# Reading a minibinder interface on an XRE-family helix-turn-helix domain

The binder covered a largely helical patch on the XRE-family helix-turn-helix domain of a DNA-binding transcriptional regulator from Bacteroidota. The patch offered exposed hydrophobic side chains among hydroxyl groups and lysines.

Target: MESLTKYNRIKSILALKGRTSADLAKHLNKSIYTISKWSTNKGQPTIPDLYEVAEFLGVPVYDLLEPNKH

Starting binder, 87 residues: SEDDEELEELLEEVLEIMVEALEEIDESIEGESPEEKREIKLEYLLESPEDDPEFAEVLEELGGGSSKSIVEQAEEFLDRVEELMEN

Backbone model:
């Protein structure tokens, strides 16, 4: 079984805030496919899109990023 | 035949992604009839499909080809995804 590489935490933060991928899709005027690609980490938002997600969820942009190990 | 394999991989990936998305929608809408849930899911499928060429290609391929309207394509796609879901 292969794990997907995880770069964003959109799914986790959506769940924490009680919102769905569908809610986000409607707010950003994006297809549910695009949002679901982001939340499953099979695709990534642009940086401007990530800022819009952060605004919608009421979190800093860096909360939506998987921390890099340093 | 490489083209056929690449298309099959795309179709499978999109179906997998959409099974998760539509399951999430089903869980989030409580108290609606099955017909109302289907209408809601169709509305989400039709939202901004031009923004995602991969998804548009899959809708066309699984929805009976370019001779079908986008709504007919989405309906056939949803049938396919729901067949994969265990309800």

At the outset, the binder's Val14, Ile17, Met18 and Phe55 gathered around the target's Tyr33. The binder's Glu16 formed a salt bridge with target Lys42, and its Asp52 and Glu54 did so with target Lys37. Nearby, binder Glu24 hydrogen-bonded to target Ser21, and binder Tyr44 lay against target Ala22 and Ile32. All structures and binding changes here were computed, and none was measured in the lab.

Every edit was in the binder, and each variant was built on the running best, initially the starting design.

1. With I17T+E47T engineered in, the target was predicted to find the binder a looser partner. The model could no longer place it with confidence. In helix 1, Ile17 had reached the target's Tyr33, Ser36, Lys37 and Lys42, whereas Glu47 in helix 2 only grazed target Asn29 and Ser31. A smaller, more polar threonine at the well-packed position was the likelier cause, although the edits were not separated.

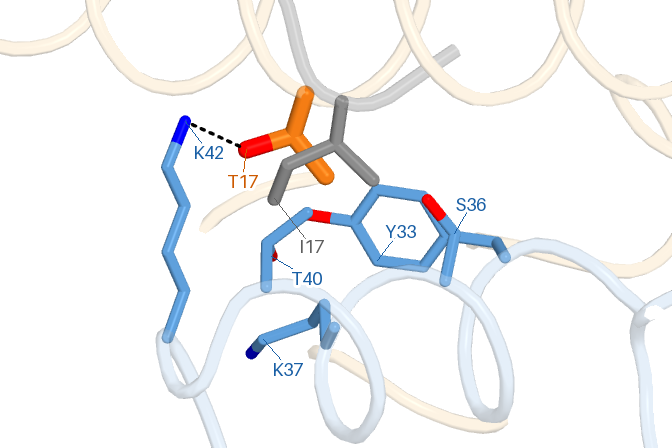
I17T beside the target's Tyr33, Ser36, Lys37, Thr40 and Lys42, with the old side chain gray, the new one orange and target residues blue. Here and below, any dashes link polar atoms that lie close in one sampled model; the description keeps to bonds found in a majority of the models.

2. Here is what E47G+E54K did: it lowered predicted affinity. No reliable binding mode emerged. Glu54, in helix 3, had hydrogen-bonded to the target's Tyr33 and paired with its Lys37, so a lysine there probably exchanged attraction for repulsion. Glycine at 47 may also have destabilized helix 2.

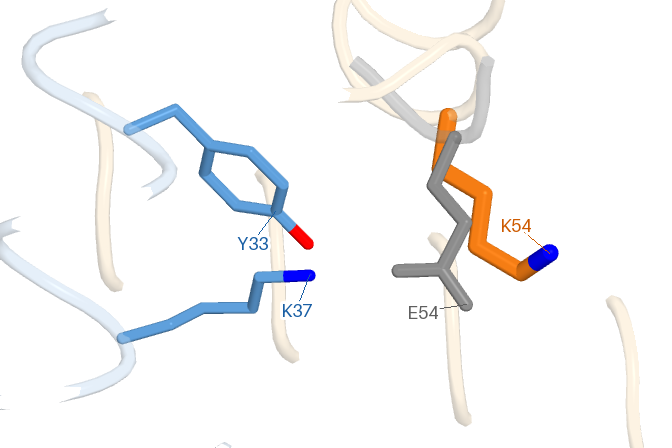
E54K overlaid on the earlier design's pose, with target Tyr33 and Lys37.

3. Grafting E20K+Y44S onto the running best left its predicted grip about the same. Ser44 kept the tyrosine's contact with target Ile32 but lost Ala22. Lys20 settled against target Thr40, which the glutamate had only brushed, and the backbone of binder Ile17 gained a hydrogen bond to target Ser36. Gains may have offset losses, but a large ring at 44 seemed dispensable. The edits were not kept.

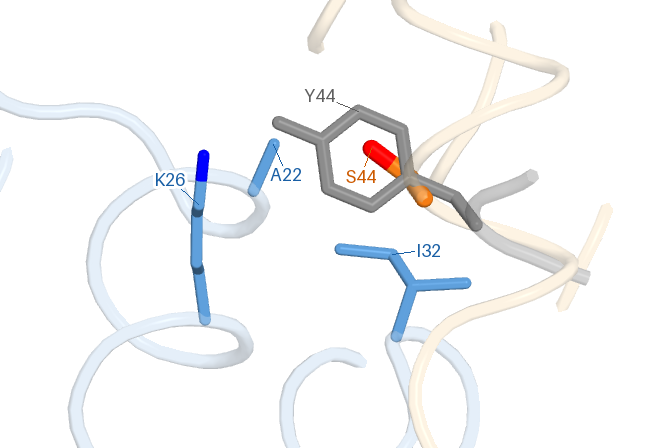
Y44S with the target's Ala22, Lys26 and Ile32.

4. With Y44H+E47D, the target was predicted to gain a tighter partner, and this became the running best. The smaller His44 ring still covered target Ala22 and Ile32, while Asp47 only skimmed Ser31. Binder Ile17 gained the backbone hydrogen bond to target Ser36, and binder Glu20 met Thr40. Against that, the binder lost Ile25's contact with Ala22 and Asp52's salt bridge to Lys37. Shorter side chains may have let the helices reseat, but the contacts did not clearly explain the gain.

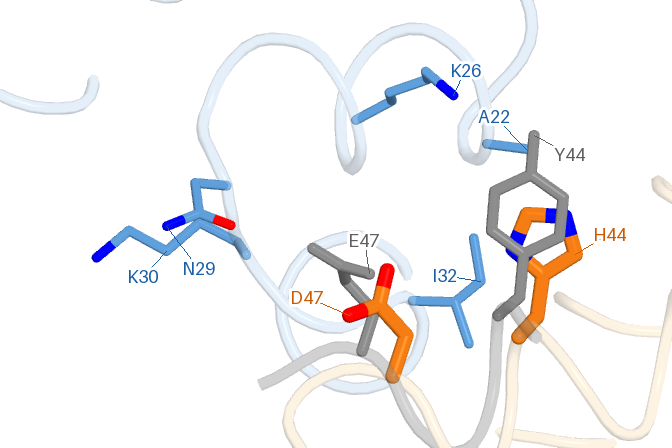
Y44H+E47D among target Ala22, Lys26, Asn29, Lys30 and Ile32.

5. The effect of E13I+M18S+E24N+E54L was a sharp fall in predicted affinity. The binder's placement became uncertain. Glu13 had rested on target Lys42, Met18 on Tyr33, Glu24 on Thr20 and Ser21, and Glu54 on Tyr33 and Lys37. Hydrophobic packing, hydrogen bonds and a salt bridge were all disturbed together, so no single edit could be blamed.

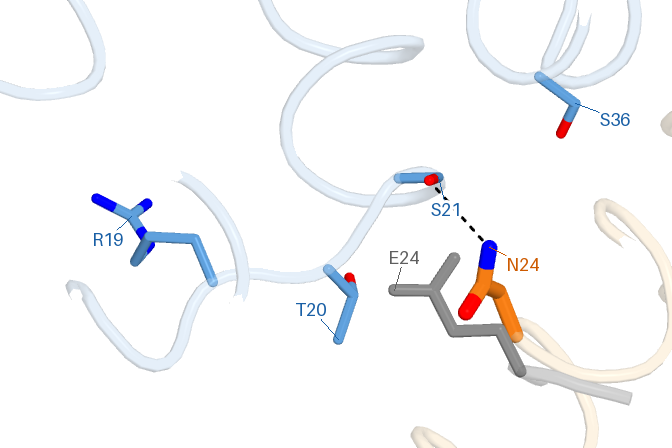
E24N near the target's Arg19, Thr20, Ser21 and Ser36.

6. Grafting on E24H+S48M greatly loosened the predicted grip. The model found no convincing complex. Glu24 had hydrogen-bonded to both the side chain and the backbone of target Ser21, an arrangement an imidazole might struggle to copy. Ser48, in helix 2, had only just reached target Ser31, and methionine may have been too long for that space.

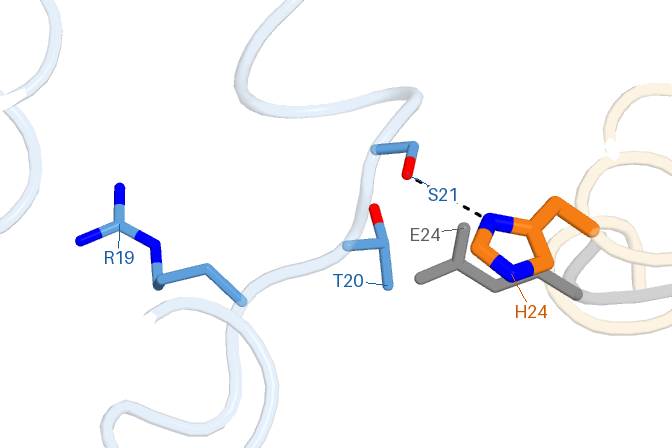
E24H with target Arg19, Thr20 and Ser21.

7. Given E13K+N87Q, the binder was predicted to be a tighter partner, and both edits were carried forward. Residue 87 made no lasting target contact before or after. Glu13 had lain against target Lys42, while Lys13 sat near the like charge of target Lys37, which hardly explained an improvement.

The gain may have come from a shift elsewhere. Binder Met18 reached target Ile32, Pro49 met Ser31, and Asp51 hydrogen-bonded to the Ser31 backbone. In exchange, binder Glu20 lost a salt bridge to target Lys11, His44 left Ala22, and Asp52 lost a hydrogen bond to Ser31.

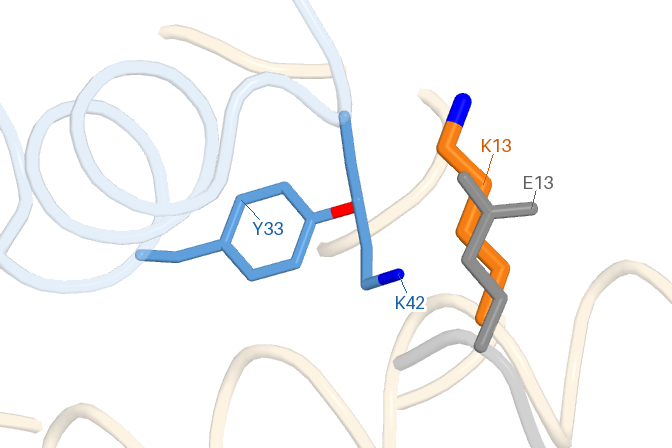
E13K with the target's Tyr33 and Lys42.

8. What D52K+E54V did was to lower predicted affinity steeply. No dependable pose remained. In the running best, Asp52, in the loop before helix 3, lay against target Tyr33 and was again paired with Lys37, while Glu54 only brushed both. Removing both acids and adding a positive charge probably made this corner inhospitable to the target's lysine.

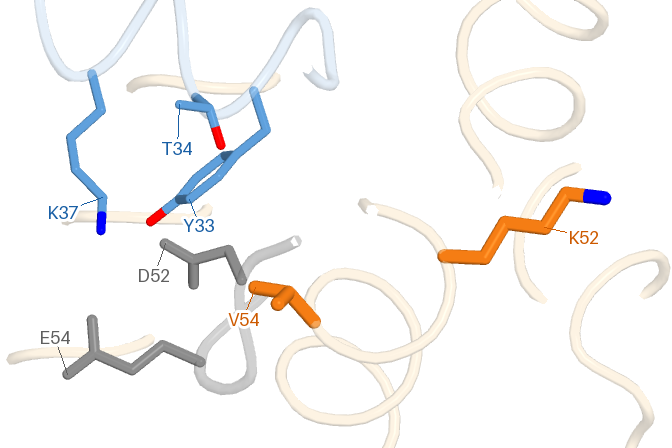
D52K+E54V overlaid on the earlier design's pose, with target Tyr33, Thr34 and Lys37.

9. Adding S48F+P49M to the running best severely weakened its modelled grip. The complex could not be confidently assembled. Ser48 had sat against target Ser31, and Pro49 against Asn29, Lys30 and Ser31. This end of helix 2 lay close to the target's loop, so larger side chains plausibly crowded it. Losing proline's backbone constraint may also have mattered.

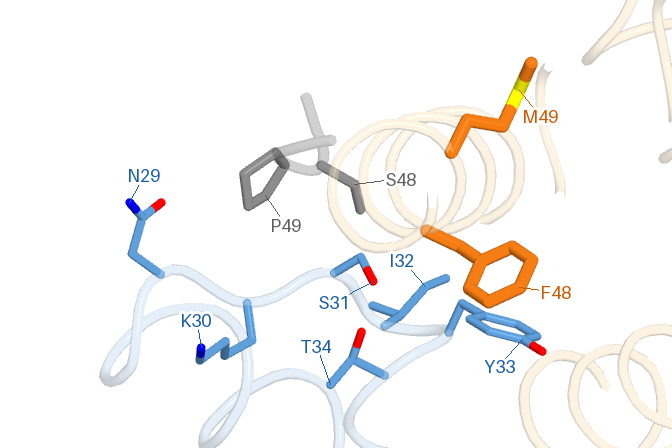
S48F+P49M overlaid on the earlier design's pose, along target Asn29 through Thr34.

10. If it carried E24Y+D52L, the binder was expected to be a far looser partner. Its position on the target was unresolved. Glu24 had hydrogen-bonded to target Ser21, and Asp52 had paired with Lys37. Leucine might still have touched target Tyr33, as the aspartate did, but could form no salt bridge, and tyrosine was probably a poor fit for a site suited to a carboxylate.

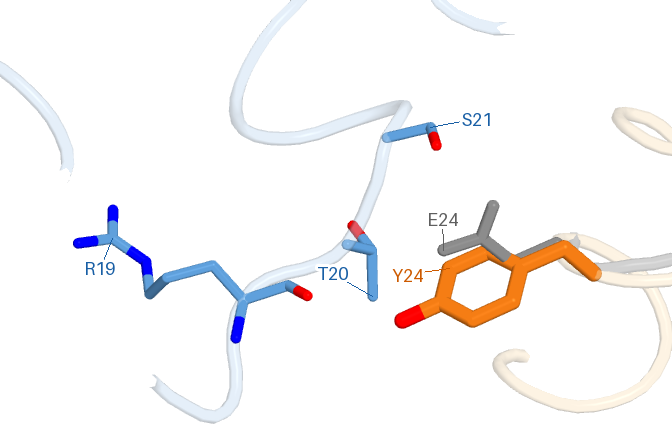
E24Y overlaid on the earlier design's pose, with target Arg19, Thr20 and Ser21.

11. As for A21L+F55P, it cut predicted affinity heavily. Again there was no trustworthy placement. Binder Ala21 had lightly touched target Ile32 and Ser36, perhaps with little room for more. Phe55 had packed against target Tyr33, and proline both removed that ring and risked distorting helix 3. Either edit could have been responsible.

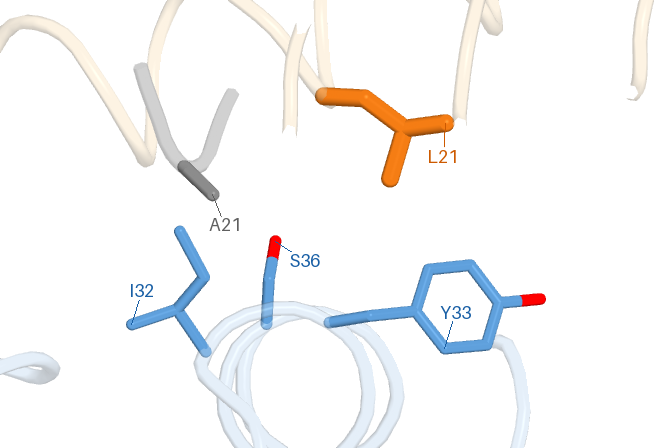
A21L overlaid on the earlier design's pose, with target Ile32, Tyr33 and Ser36.

12. Grafting V14M+S28L+S48A+E50K onto the running best greatly improved its predicted grip, and all four edits were retained. Met14 kept the valine's contact with target Tyr33, and Ala48 now met that ring too, where the serine had faced Ser31. Leu28 newly grazed target Thr20 and Ala22, while residue 50 stayed clear of the target.

Binder Lys13 now lay along target Lys42 and hydrogen-bonded to its backbone, and binder Ala21 packed against Ile32. Binder Met18 gave up Ile32, and Pro49 left Asn29 and Lys30. A better nonpolar enclosure of Tyr33 was a plausible explanation, though no edit was isolated.

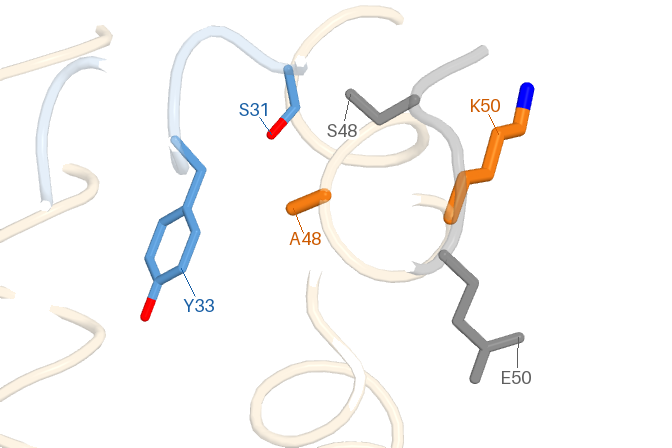
S48A+E50K with target Ser31 and Tyr33, the old binder overlaid on the new pose.

13. With E20N+E24G+D47E+E54A built in, the target was predicted to find a much looser partner. The model settled on no credible arrangement. Glu20 had touched target Thr40, Asp47 had touched Ser31, and Glu54 had paired with Lys37. Glu24 had been hydrogen-bonding to the backbone of target Ser21 and Ala22. Glycine could not replace that side chain and may have softened helix 1, while alanine at 54 ruled out the salt bridge.

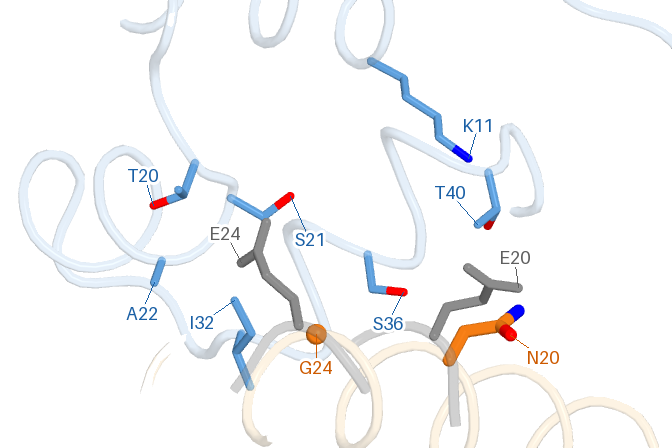
E24G+E20N overlaid on the earlier design's pose, with target residues including Lys11, Ser21, Ala22 and Thr40.

14. Here is what E16Q+A21V+E24D+D47N did: it lowered predicted affinity drastically. Gln16 still lay against target Lys42, but Asn47 had only a faint contact with Ser31. Asp24 kept the glutamate's charge yet lost its hydrogen bonds and hardly reached target Ser21, suggesting that length mattered.

Val21 touched target Tyr33 as well as Ile32, and binder Asp51 picked up Lys30. However, binder Met14 came off Tyr33 and Ile25 came off Ile32, as though the branched valine were propping helix 1 away.

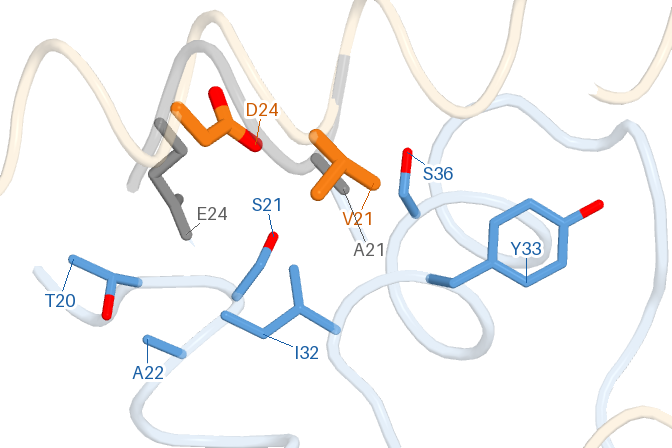
E24D+A21V with target Thr20, Ser21, Ala22, Ile32, Tyr33 and Ser36.

15. Putting I17W+E24T+H44F+D52S onto the running best loosened its computed grip considerably. No well-defined pose resulted. Ile17 had nestled among the target's Tyr33, Ser36, Lys37 and Lys42, where tryptophan was probably too bulky. Thr24 lacked glutamate's reach toward target Ser21, and Ser52 lacked the charge to pair with Lys37. Whether Phe44 could replace histidine against target Ile32 remained unknown.

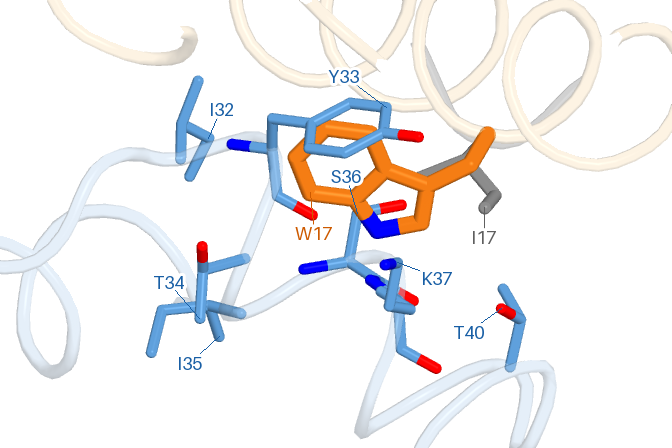
I17W overlaid on the earlier design's pose, with target Ile32 through Lys37 and Thr40.

16. Once E24Q+A48Y was introduced, the binder was predicted to be a far weaker partner. The model could not position it reliably. Glutamine matched Glu24 in length but lacked its charge, which may have weakened hydrogen bonding to the backbone NH groups of target Ser21 and Ala22. Tyrosine at 48 may equally have collided with target Tyr33, which the alanine already touched.

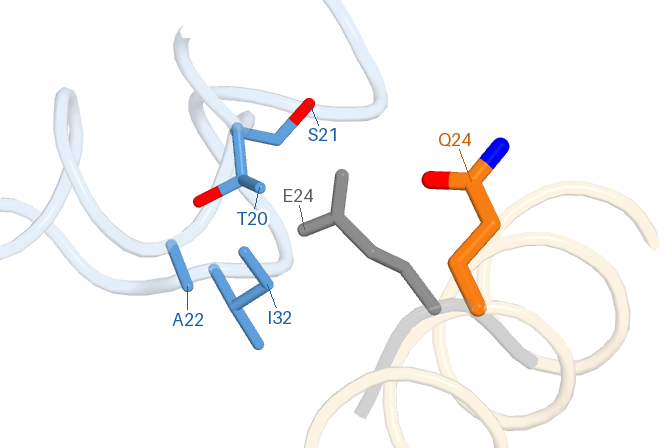
E24Q overlaid on the earlier design's pose, with target Thr20, Ser21, Ala22 and Ile32.

17. The result of E24Q+D51P+D52N+E54S was a large drop in predicted affinity. The binding mode was left in doubt. Besides Glu24's backbone contacts, the edits disturbed Asp51's hydrogen bonds to target Ser31 and Thr34 and removed both salt bridges to target Lys37. Neutral replacements apparently could not stand in for this set of acids, though their separate contributions were hidden.

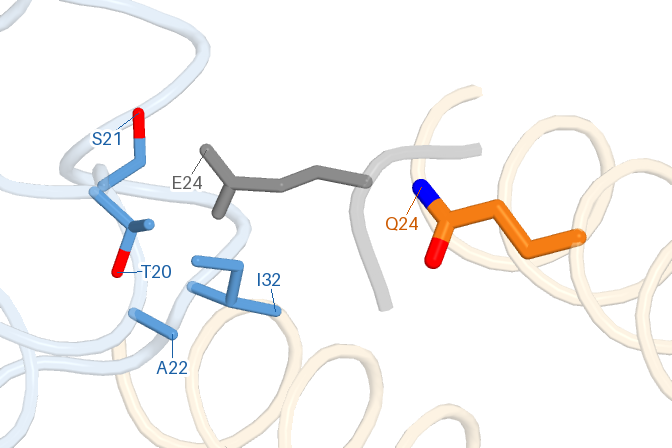
E24Q beside target Thr20, Ser21, Ala22 and Ile32, with the variant overlaid on the earlier design's pose.

18. Grafting E16Y+A21V onto the running best loosened its predicted grip substantially. Tyr16 kept the contact with target Lys42 and added Thr40, and Val21 still touched target Ile32. Yet binder Met14 again lost Tyr33, and Ile25 again lost Ile32. The same losses in both A21V variants pointed to valine acting as a wedge, although both also replaced Glu16.

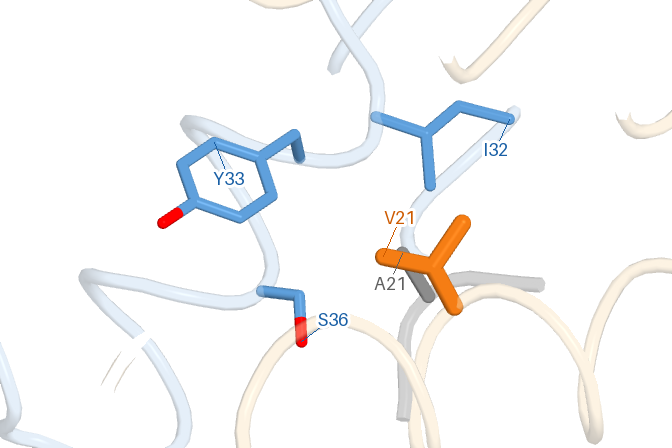
A21V with the target's Ile32, Tyr33 and Ser36.

The best design overall was variant 12, carrying E13K+V14M+S28L+Y44H+E47D+S48A+E50K+N87Q. Its interface was confidently modelled, and it was predicted to bind far better than the starting design.

Final binder: SEDDEELEELLEKMLEIMVEALEEIDELIEGESPEEKREIKLEHLLDAPKDDPEFAEVLEELGGGSSKSIVEQAEEFLDRVEELMEQ

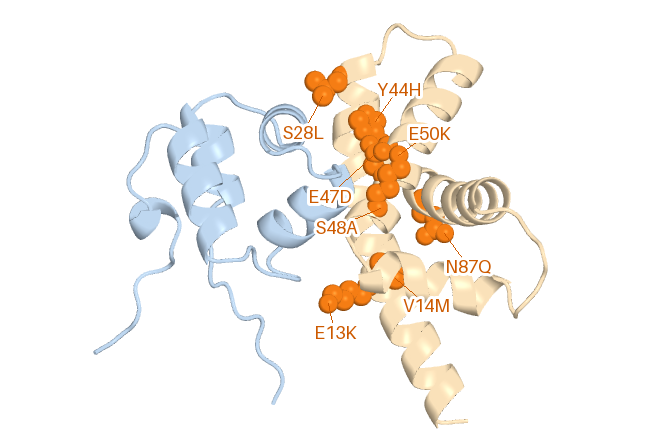
The whole final complex, with the target pale blue, the binder pale orange and side chains that differ from the start as orange spheres.

Because the edits came in groups, what this target wanted had to be inferred. The predictions favored a close-fitting, nonpolar surround for its Tyr33, supplied by the binder's Met14, Ile17, Met18, Ala48 and Phe55, with binder Ala21, Ile25 and His44 covering target Ile32. Small residues suited binder positions 21 and 48, since every variant with added bulk there fared much worse. Position 17 appeared to need a medium-sized hydrophobe, while 44 was more forgiving.

Around that core, the predictions favored well-placed acids on the binder: Glu24 reaching the backbone of target Ser21 and Ala22, Asp51 hydrogen-bonding to Ser31 and Thr34, and Asp52 and Glu54 pairing with Lys37. Every variant that replaced one of these lost ground, even those with aspartate or glutamine at 24. Negative charge was not needed everywhere, as the best design had Lys13 reaching the backbone of target Lys42 and Lys50 off the interface. The changes to avoid, on these predictions, were shortening or neutralizing the anchoring acids, putting positive charge at 52 or 54, introducing glycine or proline into the helices, and enlarging side chains where the two proteins already lay close.